Researcher: The target is a bacterial RidA family protein: MLDIHNIWQAFVLSVFLVSAPGMTYTVYMTLYTISGGGRFEKAGSYCRVKRVGPFVFVAGLTSMQANGKVYAPYEIYRQSVFIFDKIEDLLAEVGCKMRHIVRTRAFVTDMRDAGGFIRCHGEVFKGIEPVLTGVQAGLTTPGMMVEIEVDAIIHGKKGKISLK

The starting minibinder is: STFMLLHALQELAAKGVERATVDDVVDFFRDDMGASEEDAERLRKKAEQVFKGMDGKELAVSDLIARVREVIANL

In silico complex, binder last:
Amino acid sequence: MLDIHNIWQAFVLSVFLVSAPGMTYTVYMTLYTISGGGRFEKAGSYCRVKRVGPFVFVAGLTSMQANGKVYAPYEIYRQSVFIFDKIEDLLAEVGCKMRHIVRTRAFVTDMRDAGGFIRCHGEVFKGIEPVLTGVQAGLTTPGMMVEIEVDAIIHGKKGKISLK
Amino acid sequence: STFMLLHALQELAAKGVERATVDDVVDFFRDDMGASEEDAERLRKKAEQVFKGMDGKELAVSDLIARVREVIANL
């Protein structure tokens, strides 16, 4: 069985063997940039989702709808379900799954209400167990109770990753 | 969309609805749960994907929930 040191050596040796004298290989990584469609994205030079190889980053989402209304105002559990549902769809656009999420960050307007978010998170990530940070913060629109961002690493069942 | 589909079905069941079509679930999400037209259309597309081959049929809500849970278990 490989320990952590042997895993590093196997990875390093694989890279060196590809780069052996007389052979040169270029590793081309998958790159996706997904726009959220916001009017400030161009001025601020930002996007909704970025994927570079196996690494995926999703910007903070709220329960804001296309019609300009907050979904389920003042109901943090329902807002959390809505947001993770959108995250699932955004991840699918870049070939990523919920089980690849390694970190969640939540910005809640009132930590006294965080229980509804925690319940939703527990339901969504049963058996996945990403690291989680939750903090209290002001959000942009009345009725908004939570904003959620995630980081993911696309990996196989045993944690194998591809740089492609 | 998969998680919201489950949530909408659970809300239907909680209201005592025993049988529903895909249209019933989508209408409930839009009209009773307060979703926008765009988000209701997202749910419809997911429901058509999850319930492929079951379109237009009235089915037990418990069977619809079981199907969605099966899909979630494979995510």

Modeller: All structures and binding effects here are computed predictions, not laboratory measurements.

Researcher: Does M4S+S36P make this a better or a worse binder?

Modeller: A far worse one, by prediction. In the parent, meaning the best design so far, M4 rests against target Y71, V81, F82 and D85, while S36 makes a backbone hydrogen bond with target Q65. The candidate has no reliable bound pose. Serine probably leaves the hydrophobic patch uncovered, and proline may distort the binder's loop.

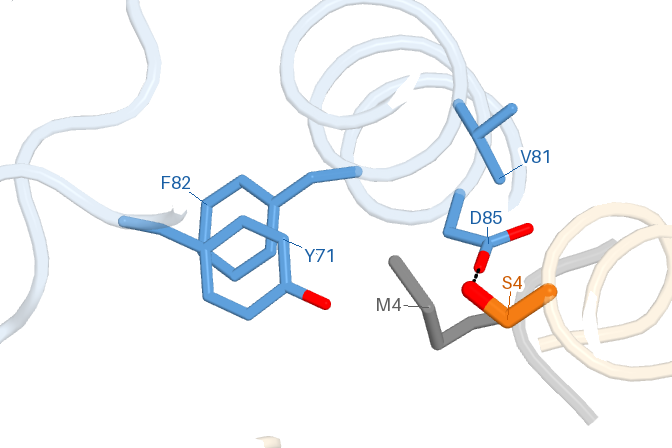
M4S beside target Y71, V81, F82 and D85, with the old side chain gray, the new one orange and target residues blue. Here and below, any dashes link polar atoms that lie close in one sampled model; the discussion ignores those that don't recur across predictions.

Researcher: Is F3R+M4S a favourable change for binding?

Modeller: No, it is predicted to be strongly unfavourable. The parent's F3 lies against target E88, M98 and V124, so this pair replaces two neighbouring hydrophobic contact residues with polar ones. That may explain why the candidate cannot be placed with confidence.

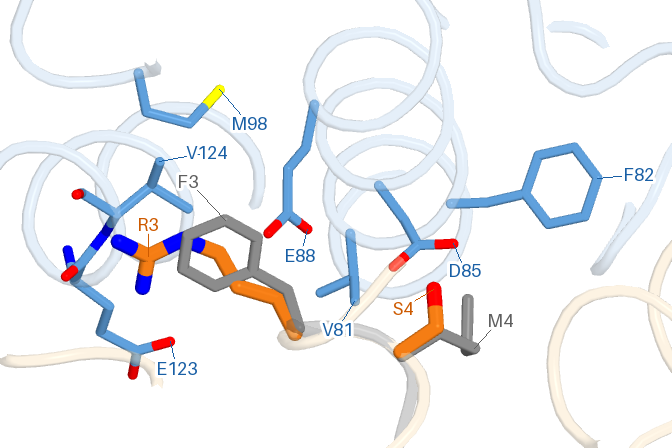
F3R+M4S laid onto the parent's pose, near target V81, F82, E88, M98 and V124.

Researcher: What does H7Q+Q10E do to affinity?

Modeller: It raises predicted affinity, and this candidate becomes the parent. Binder Q7 touches target V81 as histidine does, and position 10 has no stable contact either way. Elsewhere, binder F3 gains packing against target D85 and binder L75 against target E88, while binder F29 leaves target Y71. These shifts don't clearly explain the gain.

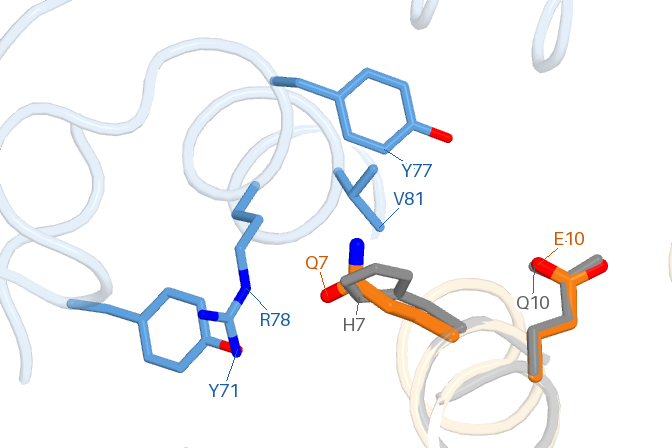
H7Q+Q10E with target Y71, Y77, R78 and V81.

Researcher: Is the binder better or worse with Q7Y+E11K?

Modeller: Much worse, as modelled. The tyrosine sits against target Y77 and R78 instead of V81. Binder E11 forms a salt bridge with target R78, whereas K11 finds no lasting partner. Placing a positive charge near that arginine plausibly hurts, though either mutation could contribute.

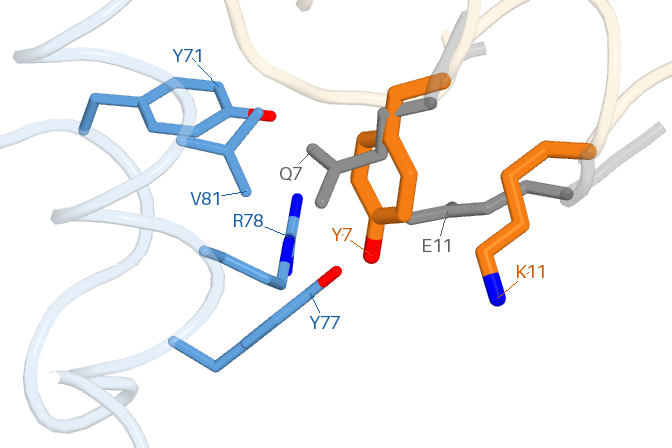
Q7Y+E11K with target Y71, Y77, R78 and V81.

Researcher: Does S1N+Q7L favour binding?

Modeller: No, the prediction is unfavourable. Binder L7 keeps the contact with target V81. N1 still hydrogen-bonds to target D85 and D89, but lacks serine's backbone-to-backbone bond with D85 and its backbone bond to D89. The larger residue may seat the binder's N-terminus less well.

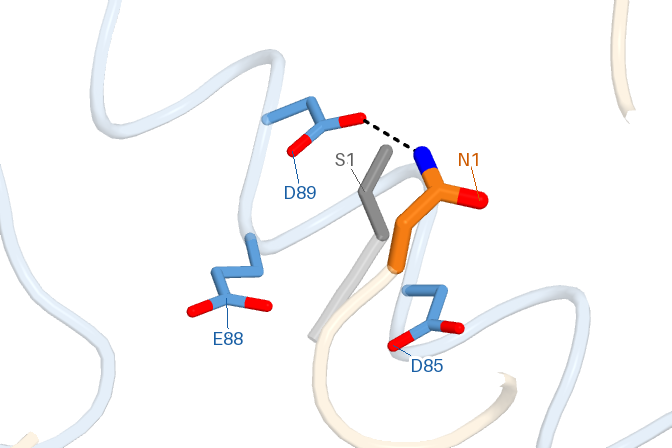
S1N with target D85, E88 and D89.

Researcher: How does S36R+R42E affect affinity?

Modeller: Predicted affinity drops sharply. In the parent, S36 lies against target loop residues Q65 and N67, and R42 forms a salt bridge with target D89. No dependable pose emerges for the candidate. Arginine might crowd the loop, and glutamate would probably repel the aspartate.

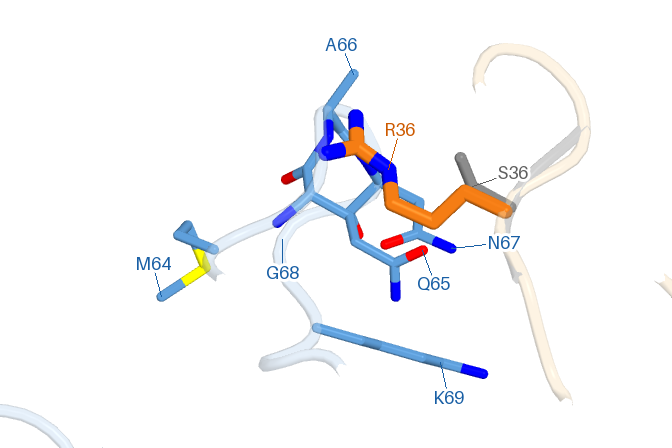
S36R laid onto the parent's pose, near target Q65, A66 and N67.

Researcher: Does S1W+K46N give a better or a worse binder?

Modeller: A worse one, in the predictions. The tryptophan spreads over target F82, D85, K86 and D89, but binder T2 loses its hydrogen bonds to target D85 and E88. Binder position 46 gives up only a marginal contact with target E88. The added packing seems to come at the expense of bonding at the start of the binder's first helix.

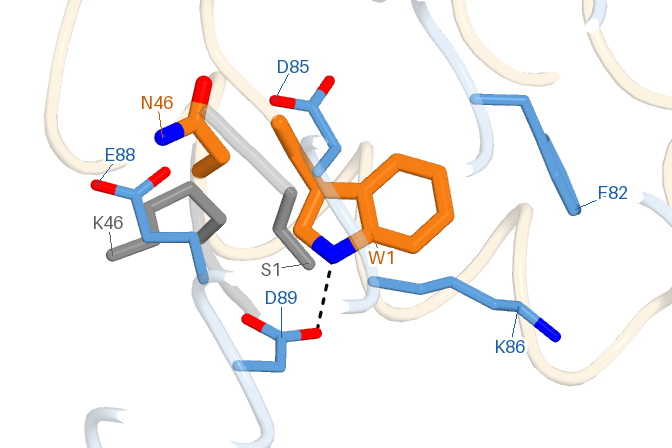
S1W+K46N with target F82, D85, K86, E88 and D89.

Researcher: Would T2V+F3A be favourable?

Modeller: No, it is computed to be highly unfavourable. The parent's T2 hydrogen-bonds to target E88, and its F3 contacts target F84, D85, E88, M98 and V124. The candidate's placement is uncertain, but valine lacks threonine's hydroxyl and alanine cannot fill a ring's space, so both losses could matter.

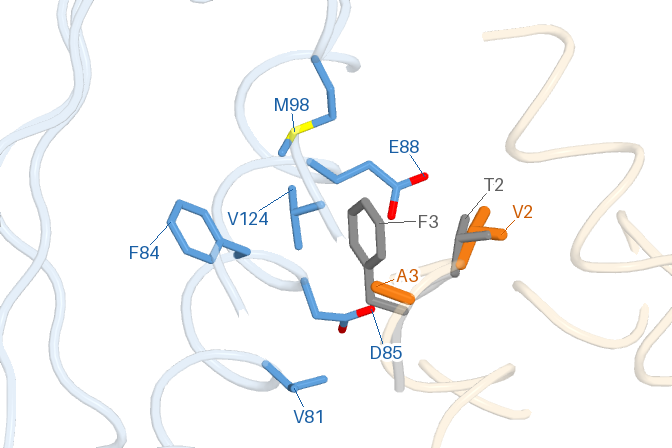
T2V+F3A laid onto the parent's pose, near target F84, D85, E88, M98 and V124.

Researcher: What happens to affinity with S1M+M4Q?

Modeller: It is expected to fall steeply, and there is no trustworthy pose to inspect. Methionine may disturb the bonds that binder S1 makes with target D85 and D89. Glutamine is about as long as binder M4, but its polar amide probably suits target Y71, V81 and F82 poorly.

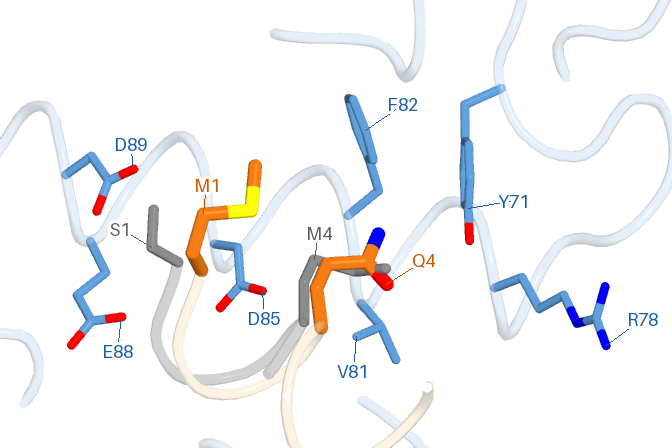
S1M+M4Q with target Y71, V81, F82, D85 and D89.

Researcher: Is F3D+M4E a better or a worse binder than the parent?

Modeller: Far worse, by prediction, with no well-defined complex. Two carboxylates replace the side chains covering target V81, F82, F84 and V124. They would likely be costly to bury, and repelled by target D85 and E88 too.

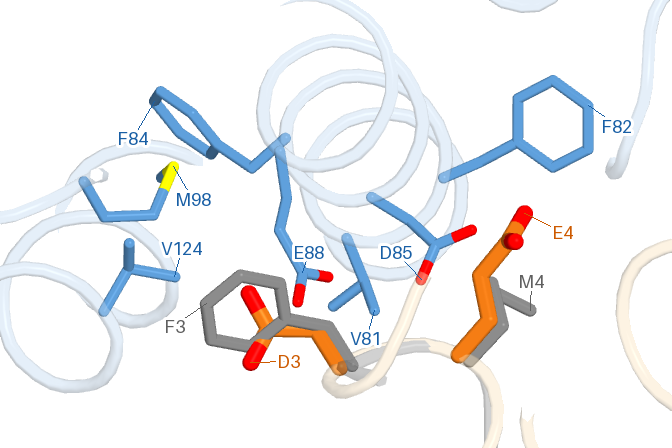
F3D+M4E laid onto the parent's pose, near target V81, F82, F84, D85, E88 and V124.

Researcher: Is A35G+L75Y a favourable change?

Modeller: Yes, it is predicted to be favourable, and both mutations join the parent. Binder Y75 keeps leucine's packing against target E88 and M98 and adds a hydrogen bond to E88. Binder position 35 only grazes target Q65 and Y71 either way, while binder F29 regains its contact with Y71. Tyrosine's ring and hydroxyl may suit this mixed surface, though its effect isn't isolated.

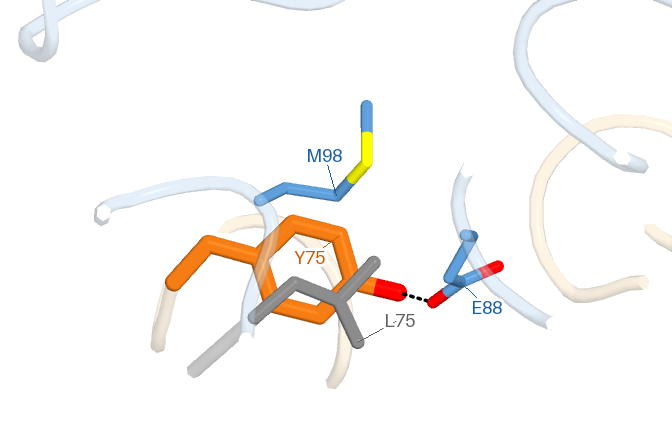
L75Y with target E88 and M98.

Researcher: What does S1G+F3L do to affinity?

Modeller: It raises predicted affinity greatly, making this the new parent. Binder G1 gives up serine's side-chain bond to target D89 but keeps backbone bonds to D85 and D89. L3 holds on to target F84, D85 and V124 while releasing E88 and M98, and binder R42 gains packing against target D89. Smaller residues may let the helix settle more comfortably, but the contacts alone don't explain so large a gain.

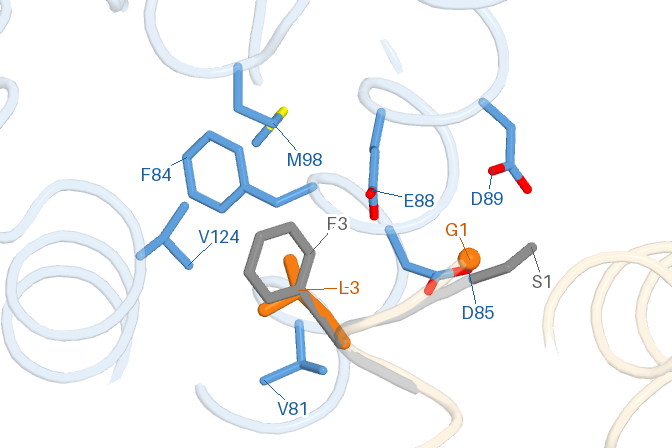
S1G+F3L with target F84, D85, E88, D89, M98 and V124.

Researcher: Does D39L+Y75I leave the binder better or worse?

Modeller: Far worse, as computed. Binder L39 keeps the contact with target F82 and adds Q65. I75, however, only skims the surface, losing tyrosine's hydrogen bond to target E88, its packing against E88 and M98, and its backbone bond with R99. Binder G1 and T2 also lose hydrogen bonds, suggesting that the disturbance reaches the N-terminus.

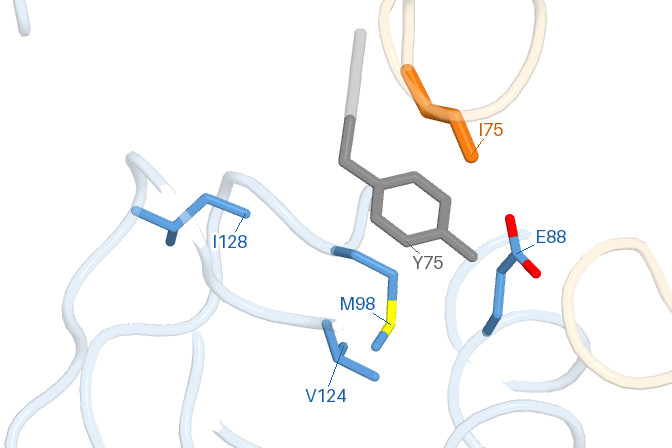
Y75I with target E88, M98, V124 and I128.

Researcher: Is M4Y+E38I favourable for binding?

Modeller: No, it is modelled as very unfavourable. Binder position 38 touches target A66 either way. Y4 still meets target Y71, F82 and D85, but loses V81 and the backbone bond to D85. Binder G1 and R42 shed contacts too. A rigid ring may fit here less well than flexible methionine.

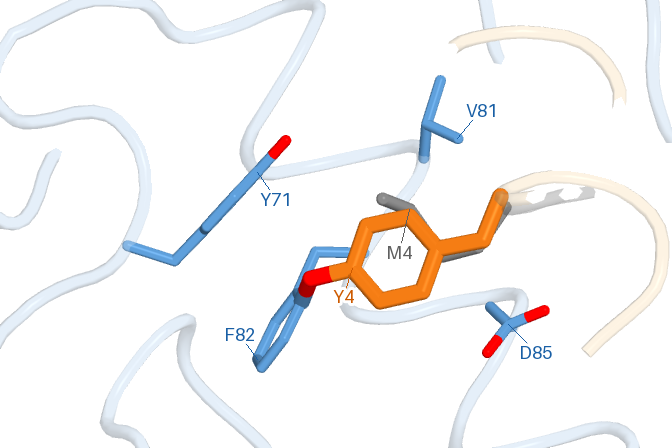
M4Y with target Y71, V81, F82 and D85.

Researcher: How does affinity respond to T2S+L3R?

Modeller: It is predicted to drop a long way. Binder R3 gains a salt bridge with target E88 but leaves F84, and binder S2 and Y75 lose their hydrogen bonds to E88. Binder G1 also loses its backbone-to-backbone bond with target D85. Even with another salt bridge, from binder D39 to target K86, charge pairing apparently cannot make up the difference.

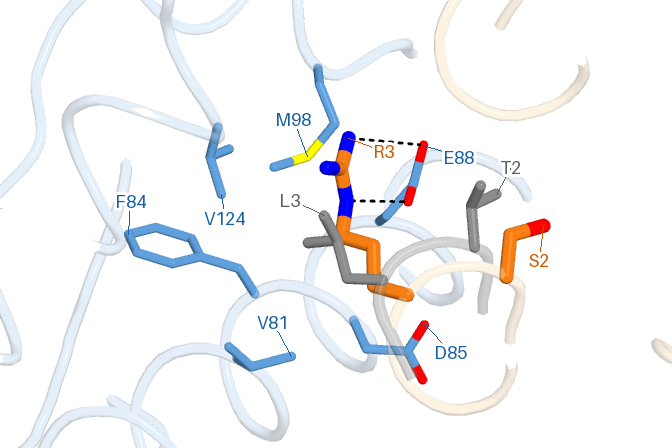
T2S+L3R with target F84, D85, E88 and V124.

Researcher: Does G34E+R42N make a better or a worse binder?

Modeller: A worse one, according to the prediction. Binder E34 preserves the backbone bond to target Q65. The parent's R42 forms salt bridges with target D85 and D89 and leans on K86, whereas short, neutral N42 makes no consistent contact, a likely cost. Binder D39 gains a salt bridge with target K86, but binder G1 and F29 each lose an interaction.

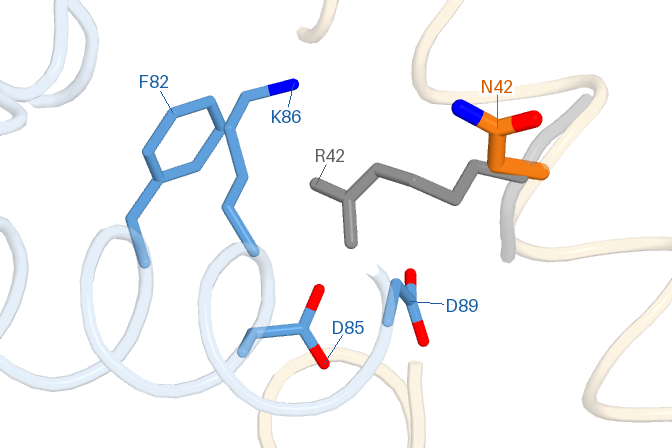
R42N with target F82, D85, K86 and D89.

Researcher: Which design is best overall?

Modeller: The one carrying S1G+F3L+H7Q+Q10E+A35G+L75Y. It is predicted to bind far better than the start, with a confidently modelled interface. Its sequence is: GTLMLLQALEELAAKGVERATVDDVVDFFRDDMGGSEEDAERLRKKAEQVFKGMDGKELAVSDLIARVREVIANY

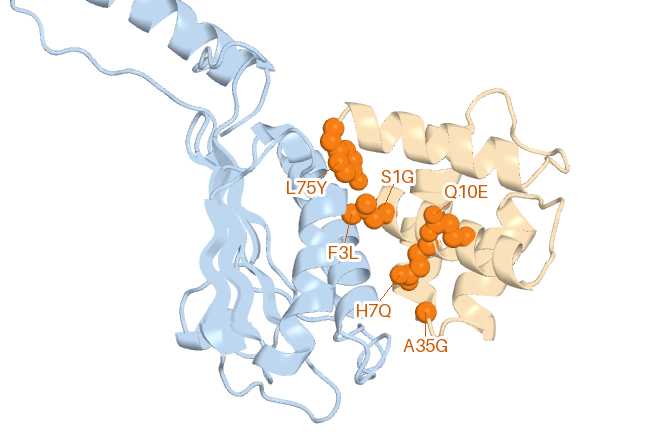
The final complex, with the target pale blue, the binder pale orange and side chains that differ from the start as orange spheres.

Researcher: What does this target want from a binder?

Modeller: The predictions favour a compact N-terminus that hydrogen-bonds to the target's acidic D85, E88 and D89, with glycine or serine at binder position 1 and threonine at 2. Hydrophobic side chains follow: leucine at 3 against target F84 and V124, and methionine at 4 against target Y71, V81 and F82.

Around that core, they favour binder Q7 beside target Y71 and V81, an acid at 11 facing target R78, arginine at 42 facing target D85 and D89, and tyrosine at 75 against target E88 and M98. The binder's G34 and S36 add backbone bonds to target Q65.

They argue against larger residues at binder position 1, charge or alanine at 3, polar residues or tyrosine at 4, and removing or reversing the charges at 11 and 42. Because the mutations all come in pairs, these preferences for single positions remain inferences.